Target, the Clp R domain of the chaperone ClpB from Blochmanniella floridana: LDRFDRSFQLALSDAQSIAIGKDNQFIEPVHVMYTFLKEKKYKSIRNLLIHAGSNVDQLYKSVEQVCNDLPRVESVDGDREVQCSHALVKILNLCDKLAQKYHSNIIFSEVFIIAALQSQDVLSILLKKSGIVKELLEKLVQYEQSN

Starting minibinder, 67 residues: MSDEELFRILRDFASKMSPEERQAFAREYLRNQIGDLADEFPFESLSDNLDEGIRMFLRMIRRARQQ

Predicted complex (target, then binder):
Amino acid sequence: LDRFDRSFQLALSDAQSIAIGKDNQFIEPVHVMYTFLKEKKYKSIRNLLIHAGSNVDQLYKSVEQVCNDLPRVESVDGDREVQCSHALVKILNLCDKLAQKYHSNIIFSEVFIIAALQSQDVLSILLKKSGIVKELLEKLVQYEQSN
Amino acid sequence: MSDEELFRILRDFASKMSPEERQAFAREYLRNQIGDLADEFPFESLSDNLDEGIRMFLRMIRRARQQ
Repeated sequence: LDRFDRSFQLALSDAQSIAIGKDNQFIEPVHVMYTFLKEKKYKSIRNLLIHAGSNVDQLYKSVEQVCNDLPRVESVDGDREVQCSHALVKILNLCDKLAQKYHSNIIFSEVFIIAALQSQDVLSILLKKSGIVKELLEKLVQYEQSN
Repeated sequence: MSDEELFRILRDFASKMSPEERQAFAREYLRNQIGDLADEFPFESLSDNLDEGIRMFLRMIRRARQQ
């Protein structure tokens, strides 16, 4: 989407590549989180999680495990477009609403973490178990949006 | 985010808590991030001198991540 920050757009593209490479049927929220945790270019997201209280090493292992356990499309070869799961679409819509709440014309990737926490997806459970303090995360993101 | 900016955010967050609430929060936060190493933190420092306590808190987290 045009309003998504360039770094966020890149993360979504990387998550799509992961889903394709793992033969998964859909792009899931955990694919996006896995991208953020795996790649050094998303270091700001990793630092945000740490500051908000997350045991990021534990989170990464949990996210990786969920990604590896996702259903595979094994009987079909060839070019297959991988669509966003319903859960991912809902989270991305929440990201848009959060950007509006912060009076931002651009949807930055930091709001993905807040949106995922508010979701019904398994990623919400993983984030909570890792130790994220929601109120602190929100203050950290609000600070980043102002600067 | 600079260490000074993070310090200010944490101080603001903690200033709205009682001394007992600060210690409980810090204990849970550190246990979640660094496990049993959390027991080495002097939690009473968050009651005695909040600014110094927060700086020690941040330093401990940084050291644990470097190992």

The site has two parts. One is a helix end and loop, target Ile50 to Asn55, offering backbone for hydrogen bonds. The other runs from target Ser130 to Glu144, mixing hydrophobic and charged side chains. The binder meets them mainly with helices 1 and 2. All structures and binding outcomes here are computed, not measured.

## Variant 1: four swaps

M1D, E5D, F25Y and R65G together bring a large predicted loss against the starting design, our first incumbent. Originally, binder Met1 rests on target Leu140, Tyr143 and Glu144, Glu5 hydrogen-bonds to Tyr143, Phe25 covers Val133, and Arg65 touches Ile50. The variant has no reliable placement, and no swap can be singled out.

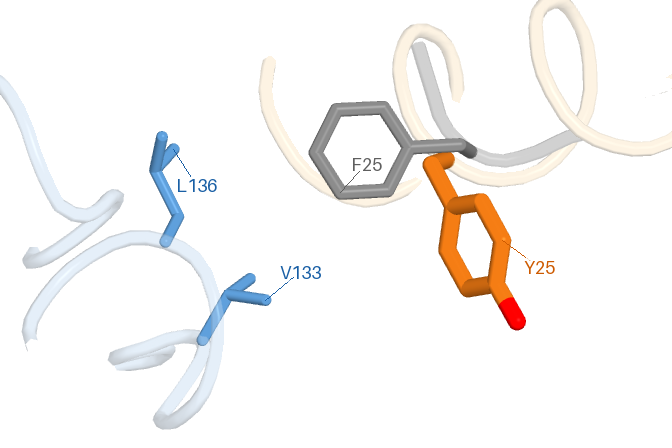
F25Y near target Val133 and Leu136, overlaid on the earlier pose, with the old side chain gray, the new orange and target residues blue. These views use one predicted model apiece and draw its polar contacts as dashes; the description keeps to bonds found in a majority of the models.

## Variant 2: four other swaps

M1H, L6E, Q33L and R65F yield a binder expected to grip less firmly. In the incumbent, Leu6 leans on target His51 and Gln33 hydrogen-bonds to the backbone of target Ile50 and Ser54. Leucine lacks glutamine's bonding amide, but with four swaps and uncertain docking, that is only one possible cause.

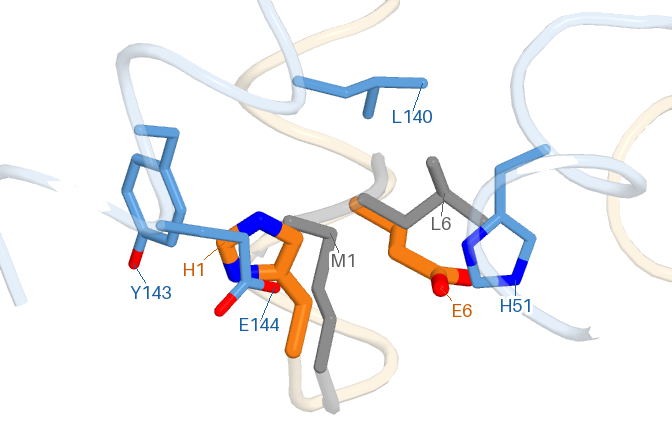
M1H and L6E, overlaid on the earlier pose, with target His51, Leu140, Tyr143 and Glu144.

## Variant 3: the N-terminus

The computed verdict on M1N is a loss. No dependable pose emerges, but a short, polar asparagine presumably cannot replace methionine against target Leu140 and Tyr143. The earlier swaps here were also polar.

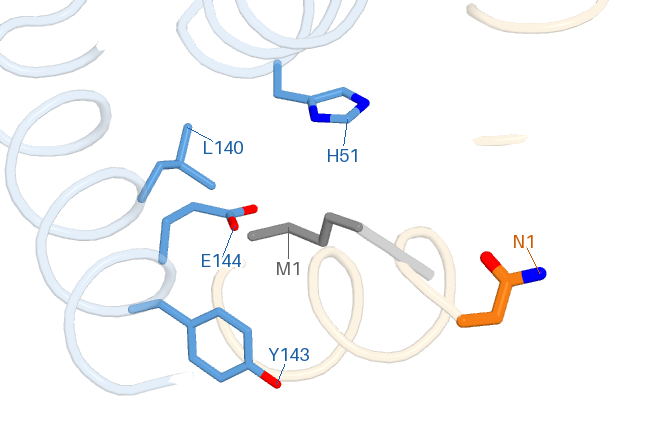
M1N, overlaid on the earlier pose, with target His51, Leu140, Tyr143 and Glu144.

## Variant 4: position 14

With A14L, predicted affinity improves greatly, and this becomes the incumbent. Neither side chain at this helix 1 position holds a steady target contact, and binder Gln33 loses its bond to target Ser54. The contacts don't explain the gain; leucine may firm up the binder's own packing.

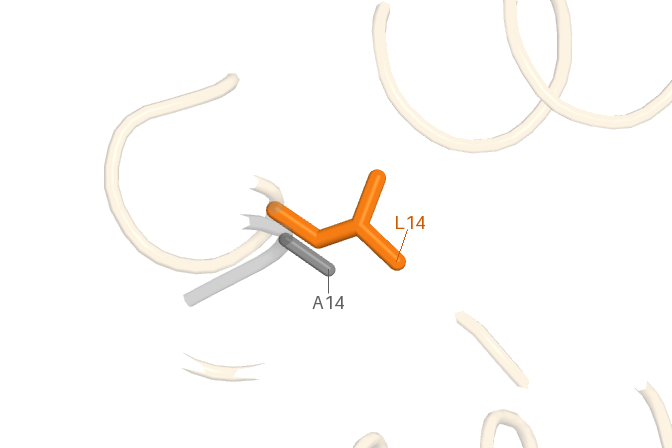
A14L, with no target residue close enough to draw.

## Variant 5: position 9

Our model suggests that I9V enhances recognition, so it is carried forward. Isoleucine in helix 1 sits against target Leu140 and Tyr143; valine keeps both and adds Lys139, though binder Glu5 loses its hydrogen bond to Tyr143. One carbon fewer may let the helix seat more comfortably.

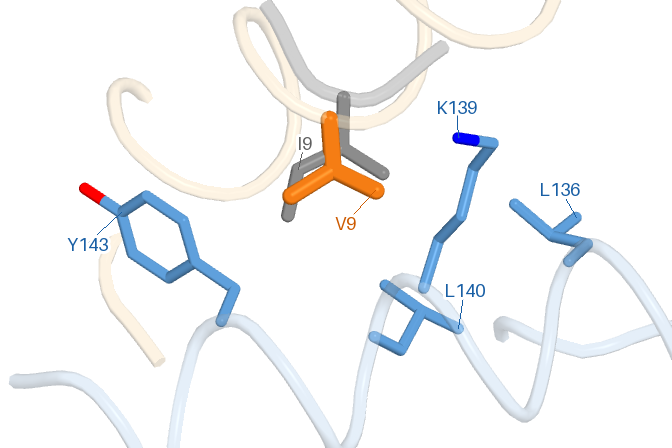
I9V with target Leu136, Lys139, Leu140 and Tyr143.

## Variant 6: position 39

D39N makes essentially no difference to predicted binding and is not kept. This helix 3 position has no lasting target contact, charged or neutral. Binder Asn32 loses a bond to the backbone of target Ser130 at no evident cost.

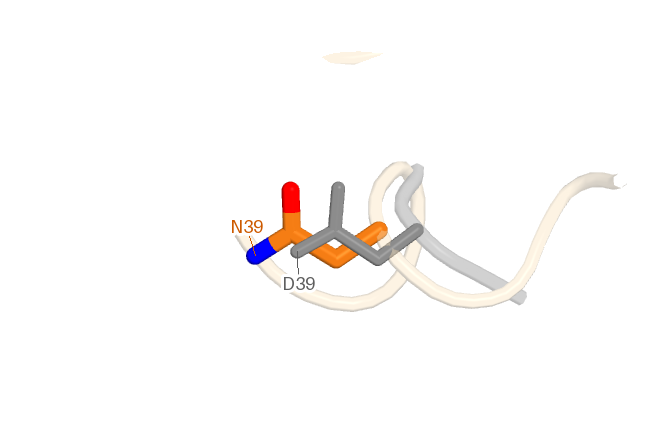
D39N, with no target residue near enough to show.

## Variant 7: across helices 1 and 2

R8I, M17K, Q33T and I34V register a predicted affinity gain, and all four are kept. Binder Lys17, in the loop after helix 1, forms a salt bridge with target Glu135, where methionine had no steady partner. Ile8 only grazes target Tyr143, to which arginine hydrogen-bonded. Thr33 retains contact with target Gly53 but gives up glutamine's backbone bonds, and binder Asn32 loses its own. Position 34 stays off the interface. The salt bridge is a plausible contributor, but is not isolated.

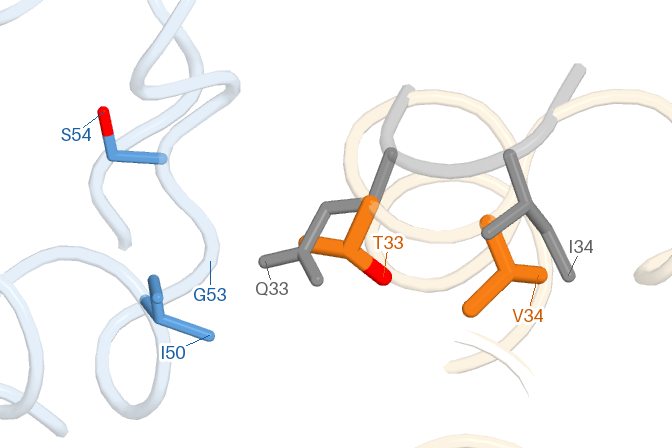
Q33T and I34V with target Ile50, Gly53 and Ser54.

## Variant 8: position 25

F25A yields a binder predicted to hold far less firmly. The phenylalanine on helix 2 covers target Val133 and Leu136, and alanine reaches neither. New contacts from binder Tyr29 and Arg65 apparently cannot make up for uncovering this hydrophobic patch.

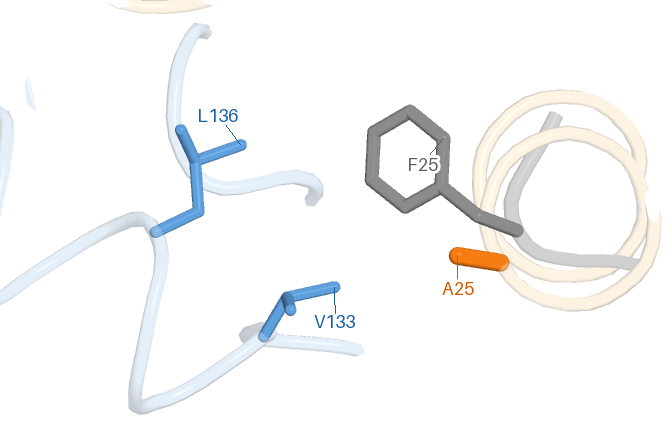
F25A with target Val133 and Leu136.

## Variant 9: position 16

K16D comes out as a computed gain and joins the incumbent. The binder's loop lysine lay close to target Lys139, positive against positive. Aspartate removes that pairing but sits near target Glu135, again a like charge, so charge relief is an incomplete explanation. Binder Phe13 also gains contact with target Val133, which may help.

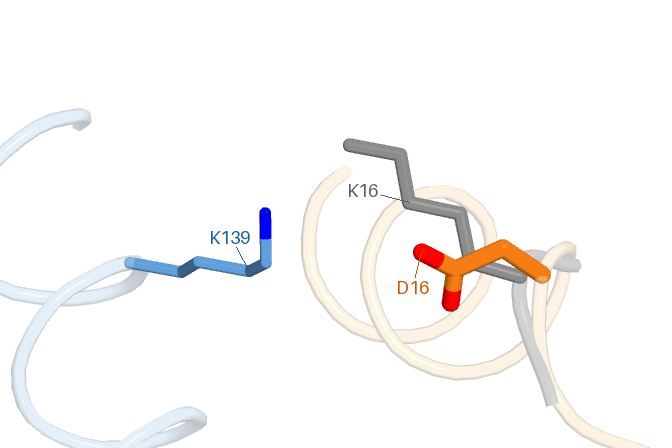
K16D with target Lys139.

## Variant 10: position 39 again

On the updated incumbent, D39N leaves predicted affinity about the same. Neither side chain engages the target steadily, and aspartate stays.

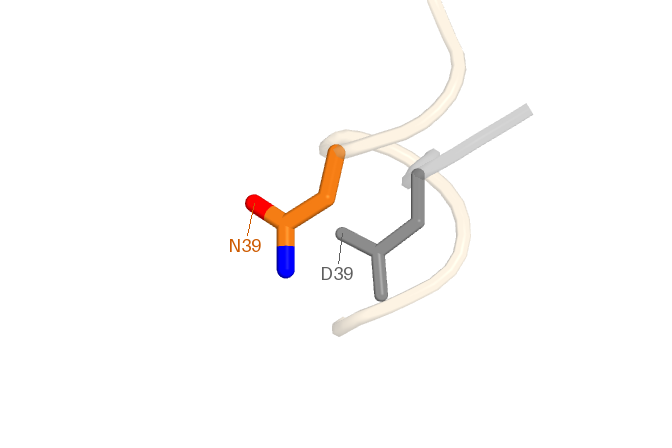
D39N, again with no target residue within drawing range.

## Variant 11: positions 33 and 57

Modelling suggests that T33Q with F57L improves recognition, and both are kept. Threonine merely touched target Gly53; the restored, longer glutamine hydrogen-bonds to the backbone of target Ile50. Binder Tyr29 loses its bond to that residue, while binder Asn32 gains a bond to target Gly53 and contact with Asn55. Position 57, in helix 5, has no steady contact either way, but could act through the fold, so credit stays with the pair.

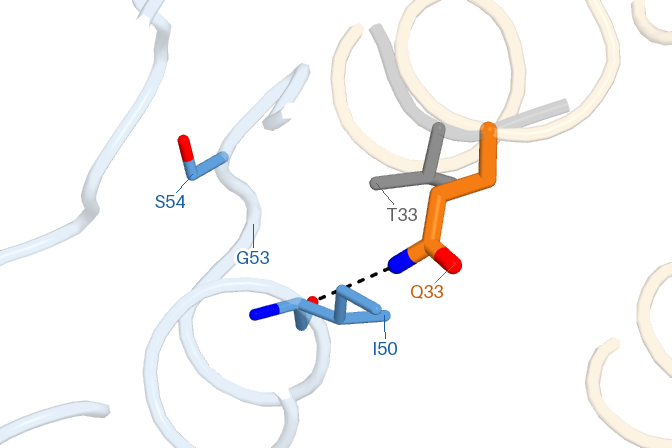
T33Q with target Ile50, Gly53 and Ser54.

## Variant 12: position 13

For F13I, the predicted consequence is a large loss. The helix 1 phenylalanine spans target Val133, Glu135, Leu136 and Lys139; isoleucine keeps all but Val133. Helix 2 rearranges too: binder Glu28 and Tyr29 pick up Val133, Tyr29 stops stacking against target His51, and Phe25 leaves target Leu136. The broad ring seems to fill space that keeps its neighbours in register.

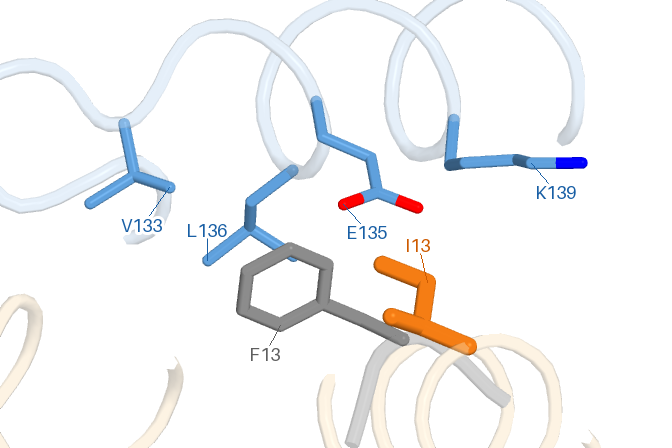
F13I with target Val133, Glu135, Leu136 and Lys139.

## Variant 13: along helix 1

L6I, V9H, L10I and F13I signal a steep predicted drop in affinity. They alter the face that meets target His51, Leu136, Lys139, Leu140 and Tyr143, and the complex can no longer be placed with confidence. F13I is costly alone, so the other swaps cannot be judged.

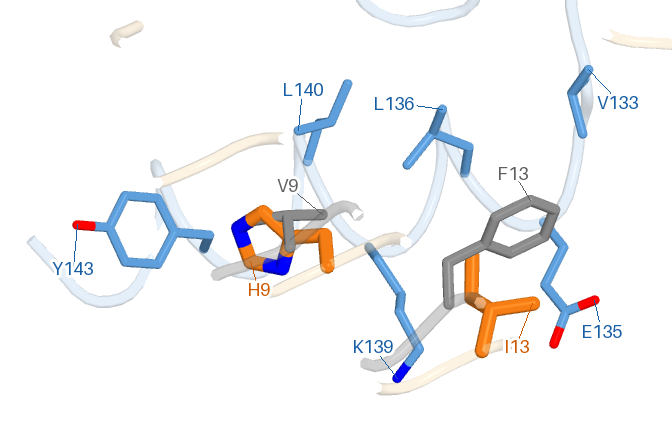
F13I and V9H with target Val133, Leu136, Lys139, Leu140 and Tyr143.

## Variant 14: position 29

Y29S gives a binder expected to grip much more weakly. From helix 2, tyrosine lies against target His51 and Gly53 and hydrogen-bonds to the His51 backbone. Serine only brushes Gly53, and binder Gln33 shifts its bond from target Ile50 to Ser54. A hydroxyl seems of little use without the ring's reach and surface.

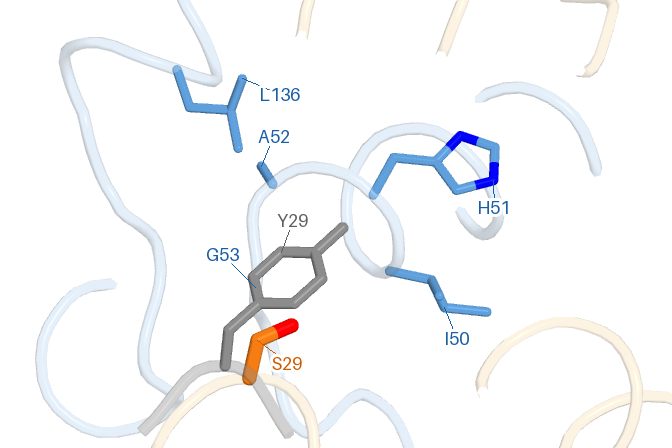
Y29S with target Ile50, His51, Ala52, Gly53 and Leu136.

## Variant 15: positions 12 and 13

The computed verdict on D12W with F13L is a heavy loss. In helix 1, tryptophan trades aspartate's salt bridge with target Lys139 for packing against Lys139, Gln142 and Tyr143. Leucine, like isoleucine, misses target Val133, and binder Tyr29 shifts similarly. That echo implicates the missing ring, though the lost salt bridge may also count.

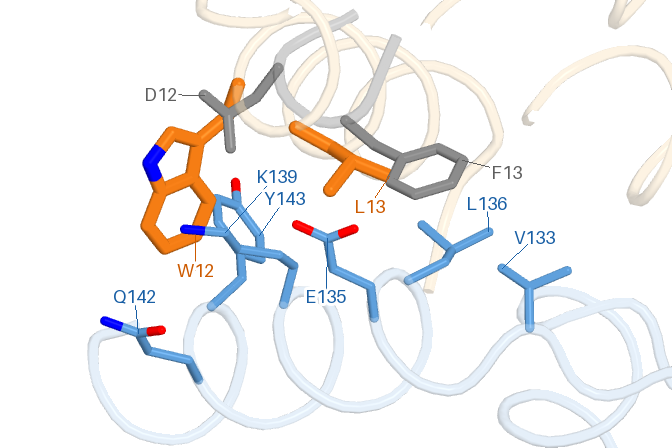
F13L and D12W with target Val133, Glu135, Leu136, Lys139, Gln142 and Tyr143.

## Variant 16: positions 13 and 32

With F13D and N32L, predicted affinity is badly compromised, and no trustworthy pose remains. Aspartate would put a charge beside target Leu136 and Glu135, while leucine lacks the amide side chain that binder Asn32 presents to target Gly53 and Asn55. Their shares cannot be separated.

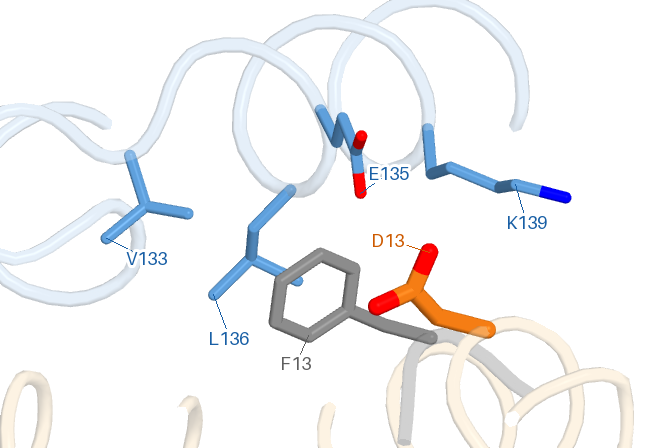
F13D with target Val133, Glu135, Leu136 and Lys139.

## Variant 17: position 6

Our model suggests that L6A leaves recognition about unchanged, so leucine stays. Alanine in helix 1 still touches target His51. Binder Asp3 and Met1 gain hydrogen bonds to target His51 and Glu144 respectively, while binder Phe13 loses target Val133. These shifts may offset one another; they also warn that the Val133 contact alone cannot explain why Phe13 matters.

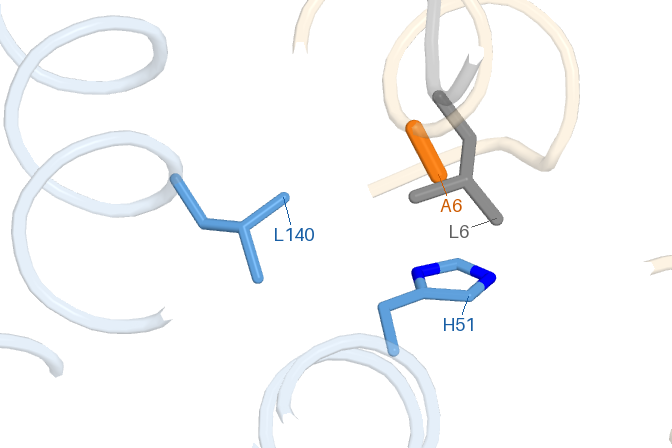
L6A with target His51 and Leu140.

## The resulting design

The best design is variant 11, carrying R8I, I9V, A14L, K16D, M17K, I34V and F57L, with Gln33 restored. Its modelled interface is confident, and it is predicted to bind far better than the start.

Final sequence: MSDEELFIVLRDFLSDKSPEERQAFAREYLRNQVGDLADEFPFESLSDNLDEGIRMLLRMIRRARQQ

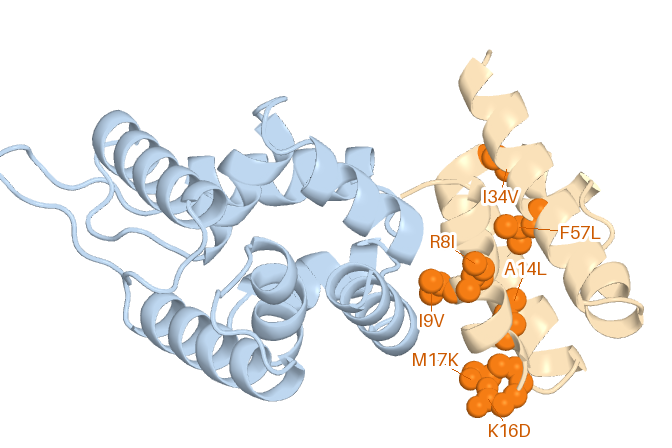
The final complex, target pale blue and binder pale orange, with side chains that differ from the start as orange spheres.

## What this target wants

The predictions favor three binder aromatics: Phe13 and Phe25 over target Val133 and Leu136, and Tyr29 against target His51 and Gly53. Beside target Leu140 and Tyr143, they favor a long hydrophobic residue at binder position 1 and a compact valine at 9. Binder Leu14 is strongly favored despite lacking a steady contact.

Around this core, the best model pairs binder Asp12 with target Lys139 and binder Lys17 with target Glu135, while binder Asn32 and Gln33 bond to target backbone at Gly53 and Ile50, though none was tested alone. Aspartate is preferred to lysine at binder position 16; position 6 tolerates alanine and 39 asparagine. The predictions argue against a short polar residue at position 1 and, above all, against replacing any of the three rings with a smaller side chain.